# Design review: a nanobody against an Ideonella DUF4936 family protein

The starting design is a 123-residue nanobody that sits across a helix and a neighbouring strand of its target, a DUF4936 family protein from Ideonella.

Target: MSHESPADAPSPGRLAAEWFIYYQIATADLPQALEAVIGFQQRLQQDWPGLSARVLQRLEASGTAAGRLTLMEIYRFTPRAPASVKARANLDFDTALAEAARDVQPWLQGPRHVESFVPCAS

Starting design: DVQLVESGGGLVQAGGSLRLSCAASGFSIKDHIMYWGRQAPGKGREWVSGIDTDADEKYYASSVKGRFTISRDNAKNTLYLQMNNLKPEDTALYYCATIIADAALGGGLILYWGQGTQVTVSS

A model of the two together, with the target as the first chain:
Amino acid sequence: MSHESPADAPSPGRLAAEWFIYYQIATADLPQALEAVIGFQQRLQQDWPGLSARVLQRLEASGTAAGRLTLMEIYRFTPRAPASVKARANLDFDTALAEAARDVQPWLQGPRHVESFVPCAS
Amino acid sequence: DVQLVESGGGLVQAGGSLRLSCAASGFSIKDHIMYWGRQAPGKGREWVSGIDTDADEKYYASSVKGRFTISRDNAKNTLYLQMNNLKPEDTALYYCATIIADAALGGGLILYWGQGTQVTVSS
Repeated sequence: MSHESPADAPSPGRLAAEWFIYYQIATADLPQALEAVIGFQQRLQQDWPGLSARVLQRLEASGTAAGRLTLMEIYRFTPRAPASVKARANLDFDTALAEAARDVQPWLQGPRHVESFVPCAS
Repeated sequence: DVQLVESGGGLVQAGGSLRLSCAASGFSIKDHIMYWGRQAPGKGREWVSGIDTDADEKYYASSVKGRFTISRDNAKNTLYLQMNNLKPEDTALYYCATIIADAALGGGLILYWGQGTQVTVSS
């Protein structure tokens, strides 16, 4: 049974990682924090062709959280993104995200969590 | 086609009062947190008040707390800001805003705002 080579399997340039960033903010600061996040996501999308970026809010299961909420930023590269960009992202995108995050830093209530994953099936 | 249209601005003497309105269309304000922000000439944007979907929760910047009151009328799809004891430093373009999860973005949040209404407080 032959071993599949890297050339026969999806390469890192074709299957870019997906990044999930989450943290808490004060509910009163939501518009300030969101304005910052949307702004730097737009700049990242200009600098990284084919980047998909969005920000979500954690759904509250019952009632209003006492003055805090969780935002989740999600980043991934679409299949249309150039292979060279996806390869660069696997090397450098963490740094770009950390740099952009300075704009939301003033409103963070606790640690900023960063997780990256690759798709199980391309 | 989310739209937010502010009105009620004008010129008022210090110590006076104004009531701003924000007429929303393209969505129901009952389902969204609504905000008032302002921008003075040559300054950055300041978020001054918010009201959550449960009208029991209202938020104010320290600079306006006790003087401004945010409210909404869900039946008219309209947000209000009652501004009392106005000061010259309250002079700004006032705008309302909301945050809507967009299904086309997989639930990603979009910040919408209006063009604003001018409030000018003379000393």

All structures here are computed, and every verdict on binding is a prediction drawn from them, not a measurement. Numbering is sequential along each chain, not by an antibody scheme, and residues are the binder's unless marked as the target's.

Along the helix, Y59 of CDR2 rests on target T27 and A28, Y35 of CDR1 on target P31, and framework W47 on target P31 and Q32. Target E35 takes a salt bridge from framework R45 and a hydrogen bond from W47. In CDR3, I99 meets target L30 and L34, and L111 lies against target E35.

At the strand, the backbones of L105 and G106 hydrogen-bond to target R54. L109 pairs its backbone with that of target V55 and nestles against target L34, V55 and L56.

## 1. I33Y+G106M

Our model estimates that I33Y+G106M greatly diminishes binding. I33 in CDR1 only grazes target L30, while G106 bonds to target R54. Both swaps add bulk, and methionine may disfavor a loop shape that glycine allows, but the mutant has no reliable pose to check this against.

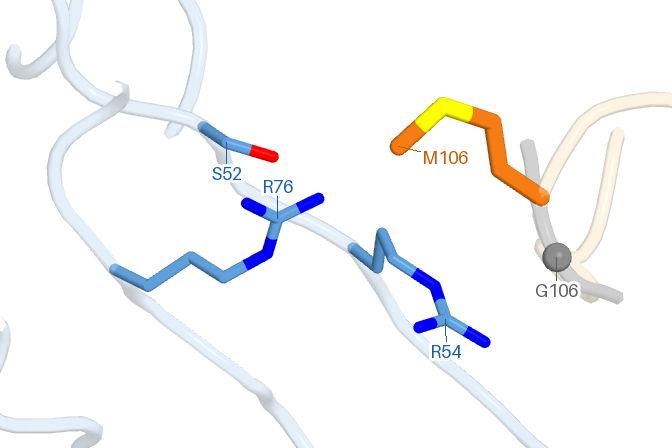
G106M near target S52, R54 and R76, with the old side chain gray, the new one orange and target residues blue. In every panel, a dashed line is a polar contact in that particular model; the text counts only contacts that most of the models share.

## 2. I33R+G107A

The model suggests that I33R+G107A leaves affinity lower than before. G107 in CDR3 skims target R54, V55 and L56, where even a methyl group might crowd the loop. Arginine also brings charge near the nonpolar target L30. With the mutant's placement uncertain, either could be responsible.

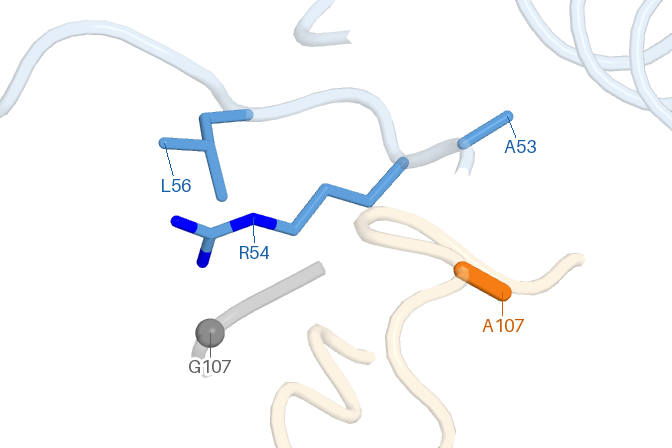
G107A laid onto the earlier pose, beside target A53, R54 and L56.

## 3. G107S+L109F

G107S+L109F is flagged for a possible large loss of predicted affinity. No dependable complex emerges. L109 bridges the target's helix and strand, so a rigid phenyl ring may fit poorly and strain the backbone pairing with target V55. Losing G107 may add to the cost.

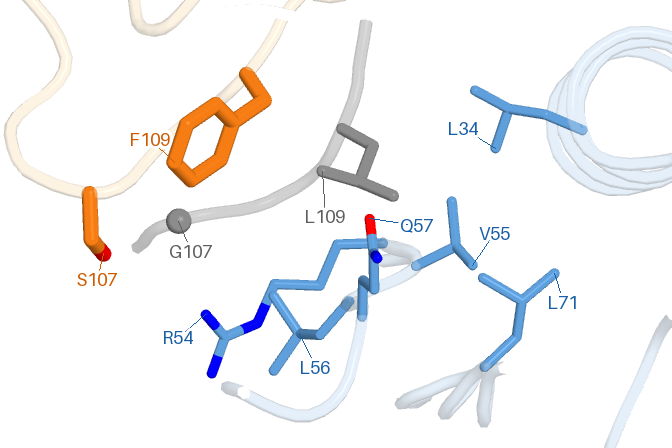
L109F and G107S laid onto the earlier pose, with target L34, R54 to Q57 and L71.

## 4. Y35D+Y59F+I110R

Introduce Y35D+Y59F+I110R and the prediction is a steep decline in binding. Aspartate replaces the ring covering target P31, position 59 loses its hydroxyl, and arginine replaces a CDR3 residue that brushes target I38. Charge beside nonpolar surface is a plausible cause, though the model cannot place this mutant.

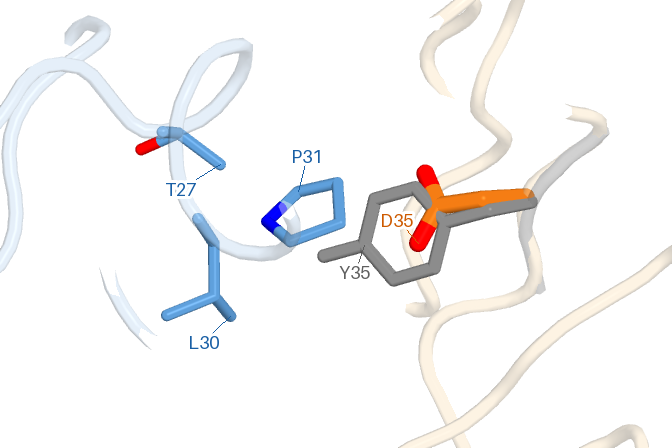
Y35D laid onto the earlier pose, near target T27, L30 and P31.

## 5. G107S+I110V

G107S+I110V is expected to make the nanobody bind worse. Valine trims a marginal contact with target I38, serine adds a side chain beside the strand, and the pose becomes uncertain. All three mutants that replace G107 lose ground, hinting that glycine matters here, although each carries a second swap.

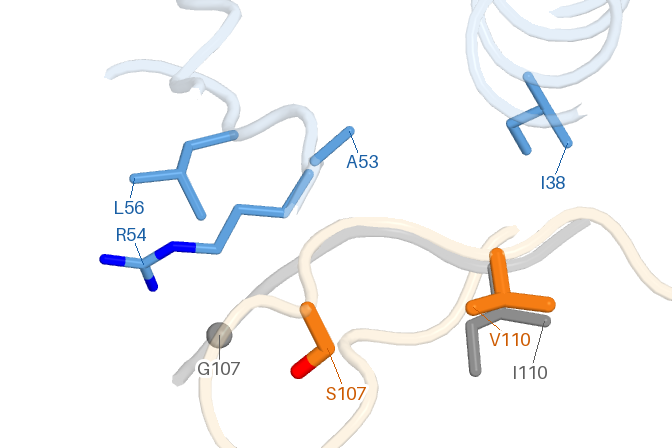
G107S and I110V laid onto the earlier pose, with target I38, A53, R54 and L56.

## 6. E57K+G108Q

E57K+G108Q leaves the modelled hold on the target tighter than the starting design's. Where G108 only skims the strand, Q108 lies along target R54 and hydrogen-bonds to the backbone of target V55. Glutamine's amide suits the polar groups of an exposed strand edge. K57 in CDR2 just reaches target A65. Elsewhere, L109 gains contact with target Q57 and L111 loses its packing against target E35. Both swaps carry forward.

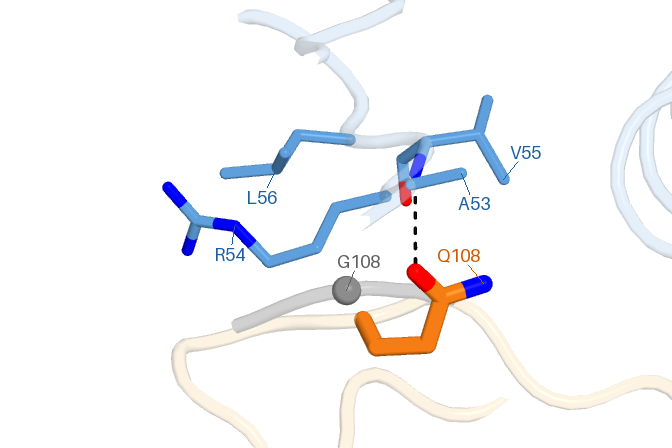
G108Q beside target A53, R54, V55 and L56.

## 7. Y59D+L105V

Our model estimates that Y59D+L105V sharply weakens binding relative to the best design so far. In that design Y59 covers target A28, while L105 only brushes target R54. Trading a broad ring for a short, charged side chain seems the likelier cause, but there is no trustworthy pose to support this.

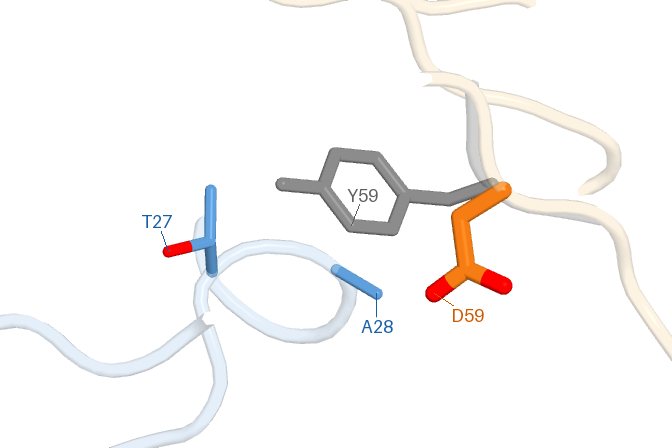
Y59D laid onto the earlier pose, near target T27 and A28.

## 8. K57E+K58T

The model suggests that K57E+K58T leaves affinity about where it was. E57 grazes target A66 and G67, position 58 makes no lasting contact with either side chain, and L111 regains target E35. Since restoring glutamate appears to cost little, the gain in mutant 6 probably comes from Q108. The design keeps K57 and K58.

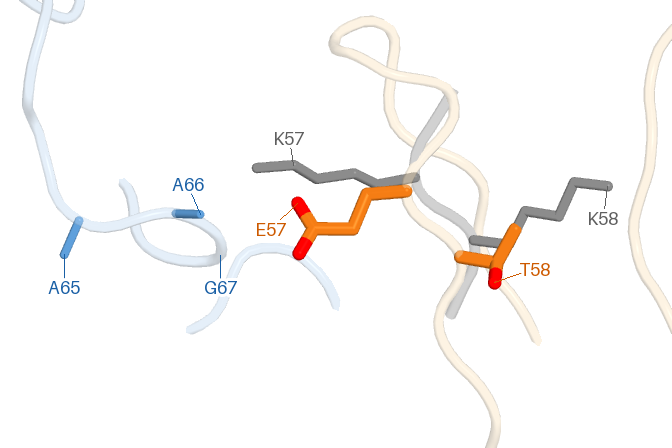
K57E and K58T with target A65, A66 and G67.

## 9. I29V+I99V

I29V+I99V is flagged for a possible large gain in predicted affinity. V99 keeps target L30 and L34 but gives up the contact I99 has by now made with target P31. Meanwhile Y35 picks up target A28, and L111 returns to target E35. The smaller side chain may let its neighbours settle onto the helix. Position 29 in CDR1 has no steady contact, though an indirect effect is possible. Both swaps are kept.

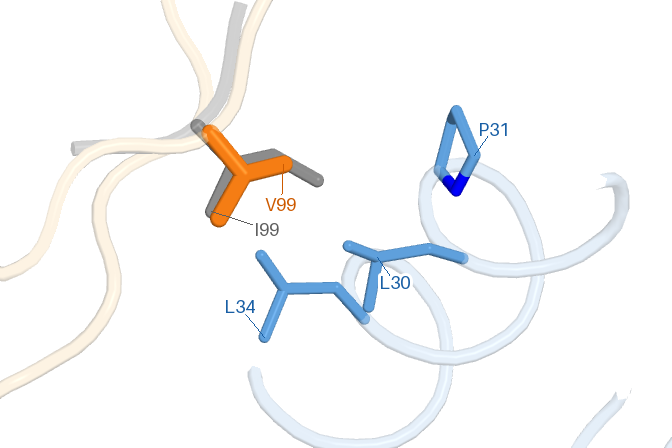
I99V against target L30, P31 and L34.

## 10. Y59R+L105I

Introduce Y59R+L105I and computed binding falls steeply. R59 retains target A28 but loses target T27, while I105, like leucine, hardly touches target R54. A new contact between W113 and target E35 does not make up the difference. Flexible arginine probably covers the start of the helix less well than tyrosine's flat ring.

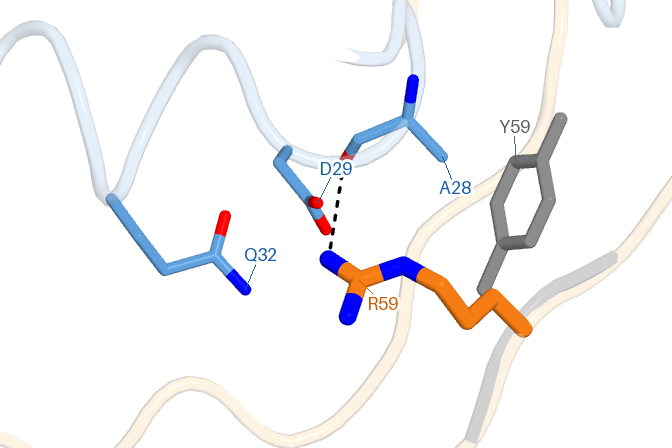
Y59R near target A28, D29 and Q32, with the old binder laid onto the new pose.

## 11. Y35I+L109K

Y35I+L109K is predicted to make the nanobody bind far worse. In the best design so far, Y35 covers target A28 and P31 and hydrogen-bonds to the backbone of target T27, while L109 anchors the strand. The mutant sits differently, with I35 on target A87 and L91, and K109 paired with target L15. Removing both anchors apparently costs it the original site.

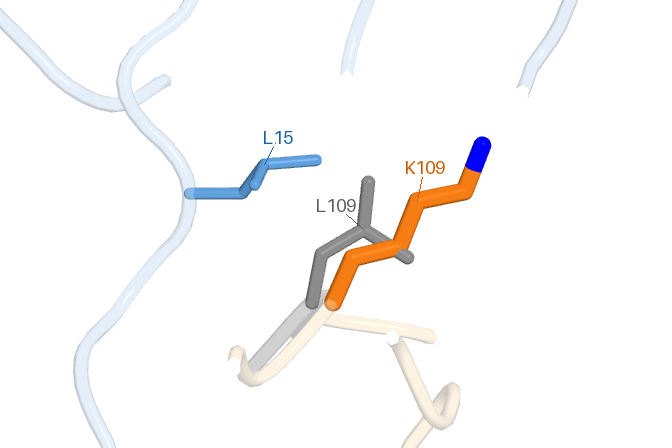
L109K beside target L15, with the old binder laid onto the new pose.

## 12. I33V+A101P+I110V

I33V+A101P+I110V leaves the predicted hold tighter than that of the best design so far. V33 rests on target T27, as I33 does at this stage, V110 lightly touches target L34, and P101 makes no steady contact. These contacts do not explain the gain, though proline might stiffen CDR3 in a useful shape. All three swaps carry forward, and the tolerance of V110 casts more suspicion on G107S in mutant 5.

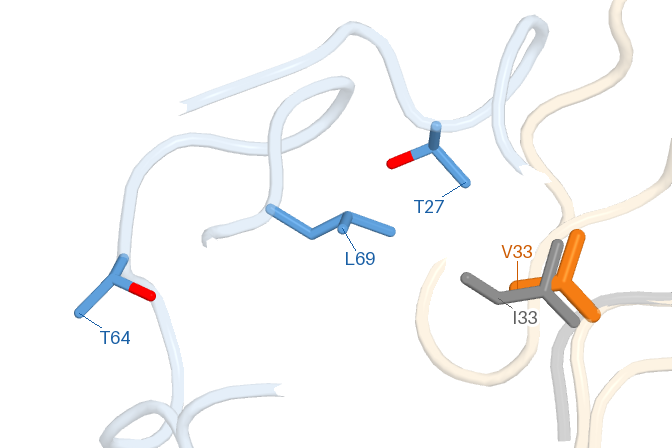
I33V with target T27, T64 and L69.

## 13. Y35W+Q108G

Our model estimates that Y35W+Q108G greatly reduces binding. The swaps remove the groups that hydrogen-bond to the backbones of target T27 and V55, and no convincing pose remains. Tryptophan is aromatic but may be too large here, though its effect cannot be separated from the loss of Q108.

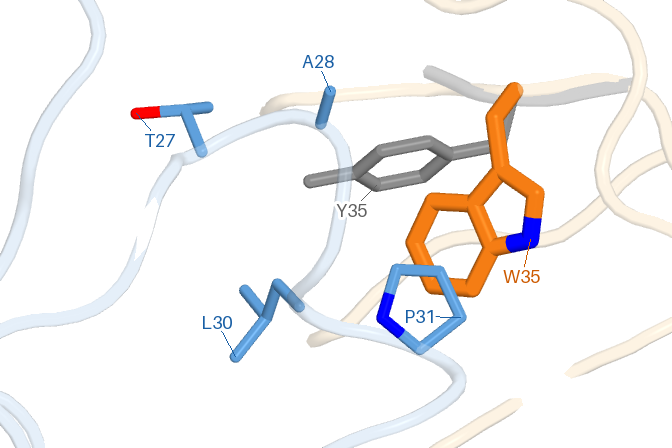
Y35W laid onto the earlier pose, near target T27, A28, L30 and P31.

## 14. V33Q+K57I+L111K

The model suggests that V33Q+K57I+L111K leaves affinity far lower than before. Lysine looks like a partner for target E35, but R45 already fills that role, and leucine's nonpolar packing may matter more. Glutamine could also crowd target T27, while position 57 is peripheral. The mutant's own contacts are unresolved.

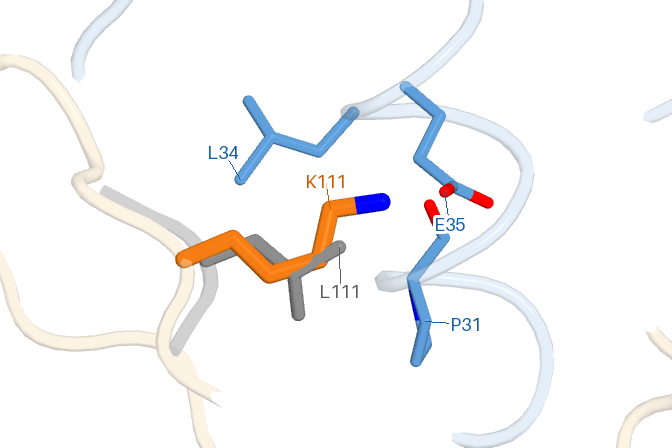
L111K laid onto the earlier pose, beside target P31, L34 and E35.

## 15. Y35N+Q108I

Y35N+Q108I is flagged for a possible large drop in computed affinity. The model finds no secure placement. Asparagine is probably too short to cover target P31 and reach target T27, and isoleucine's side chain cannot hydrogen-bond to target V55.

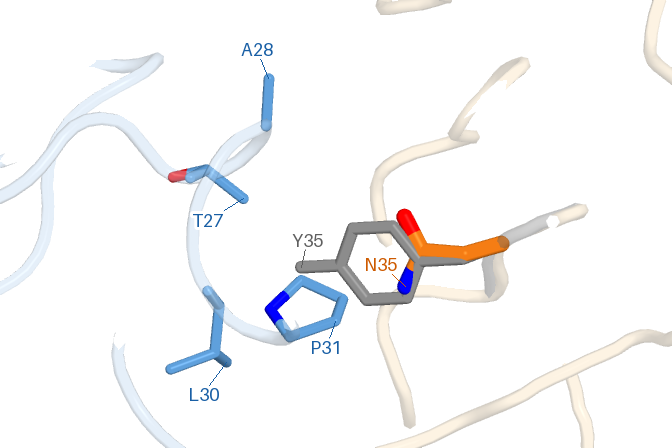
Y35N laid onto the earlier pose, with target T27, A28, L30 and P31.

## 16. Y35H+L111M

Introduce Y35H+L111M and the expected result is much weaker binding. Both swaps look mild, yet the pose is unreliable. Histidine may lack tyrosine's reach toward target T27, and flexible methionine may sit less snugly against target E35.

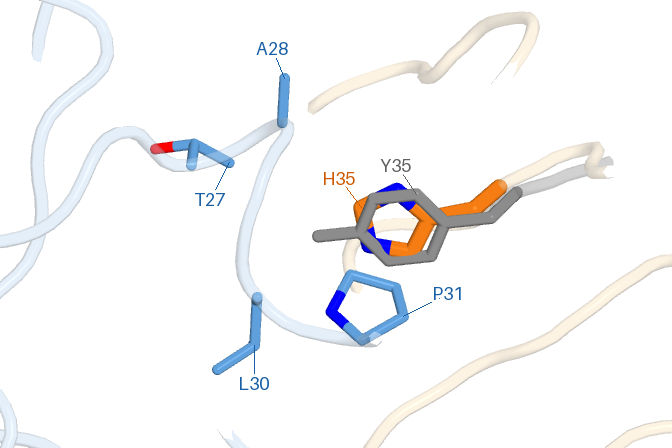
Y35H near target T27, A28, L30 and P31.

## 17. V99I+L111Y

V99I+L111Y leaves the modelled hold far looser than that of the best design so far. Both swaps enlarge side chains facing the helix, at target L30 and L34 and at target E35. Crowding would agree with mutant 9, but no settled pose confirms it.

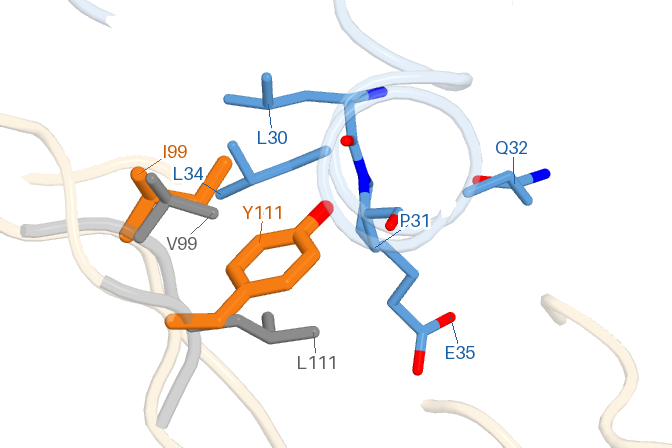
L111Y and V99I laid onto the earlier pose, with target L30, P31, Q32, L34 and E35.

## The final design and what the target wants

The best design overall is mutant 12, which carries I29V+I33V+E57K+I99V+A101P+G108Q+I110V. Its modelled interface is confident, and it is predicted to bind far better than the starting design.

Final design: DVQLVESGGGLVQAGGSLRLSCAASGFSVKDHVMYWGRQAPGKGREWVSGIDTDADKKYYASSVKGRFTISRDNAKNTLYLQMNNLKPEDTALYYCATVIPDAALGGQLVLYWGQGTQVTVSS

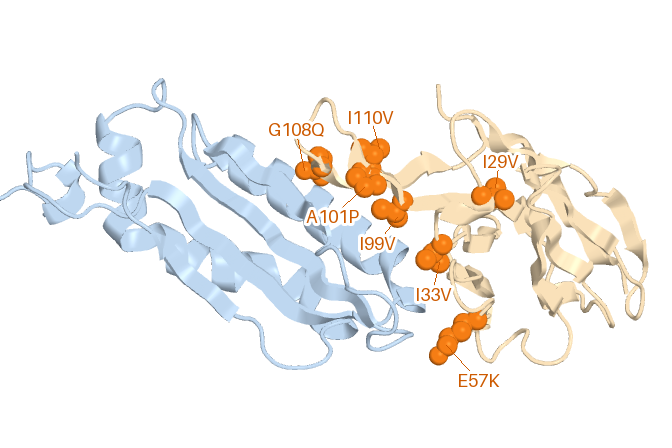
The final complex, with the target pale blue, the binder pale orange and side chains that differ from the start as orange spheres.

On the helix, the predictions favor aromatic cover beside compact nonpolar side chains. Y35 supplies both a ring over target A28 and P31 and a hydrogen bond to the backbone of target T27, with Y59 alongside. V99 fits against target L30 and L34, V33 against target T27, and L111 against target E35. W47 and the R45 salt bridge persist, though neither position is varied.

On the strand, the predictions favor hydrogen bonds to the backbone of target V55, from glutamine at 108 and from the backbone of L109, whose side chain links strand and helix. They also favor keeping glycine at 106 and 107, near target R54.

They argue against replacing Y35, Y59 or L109, and against adding bulk at 99, or bulk or charge at 33 and 111. Position 57 appears to accept either charge. Because every mutant combines swaps, these preferences for single positions remain inferences.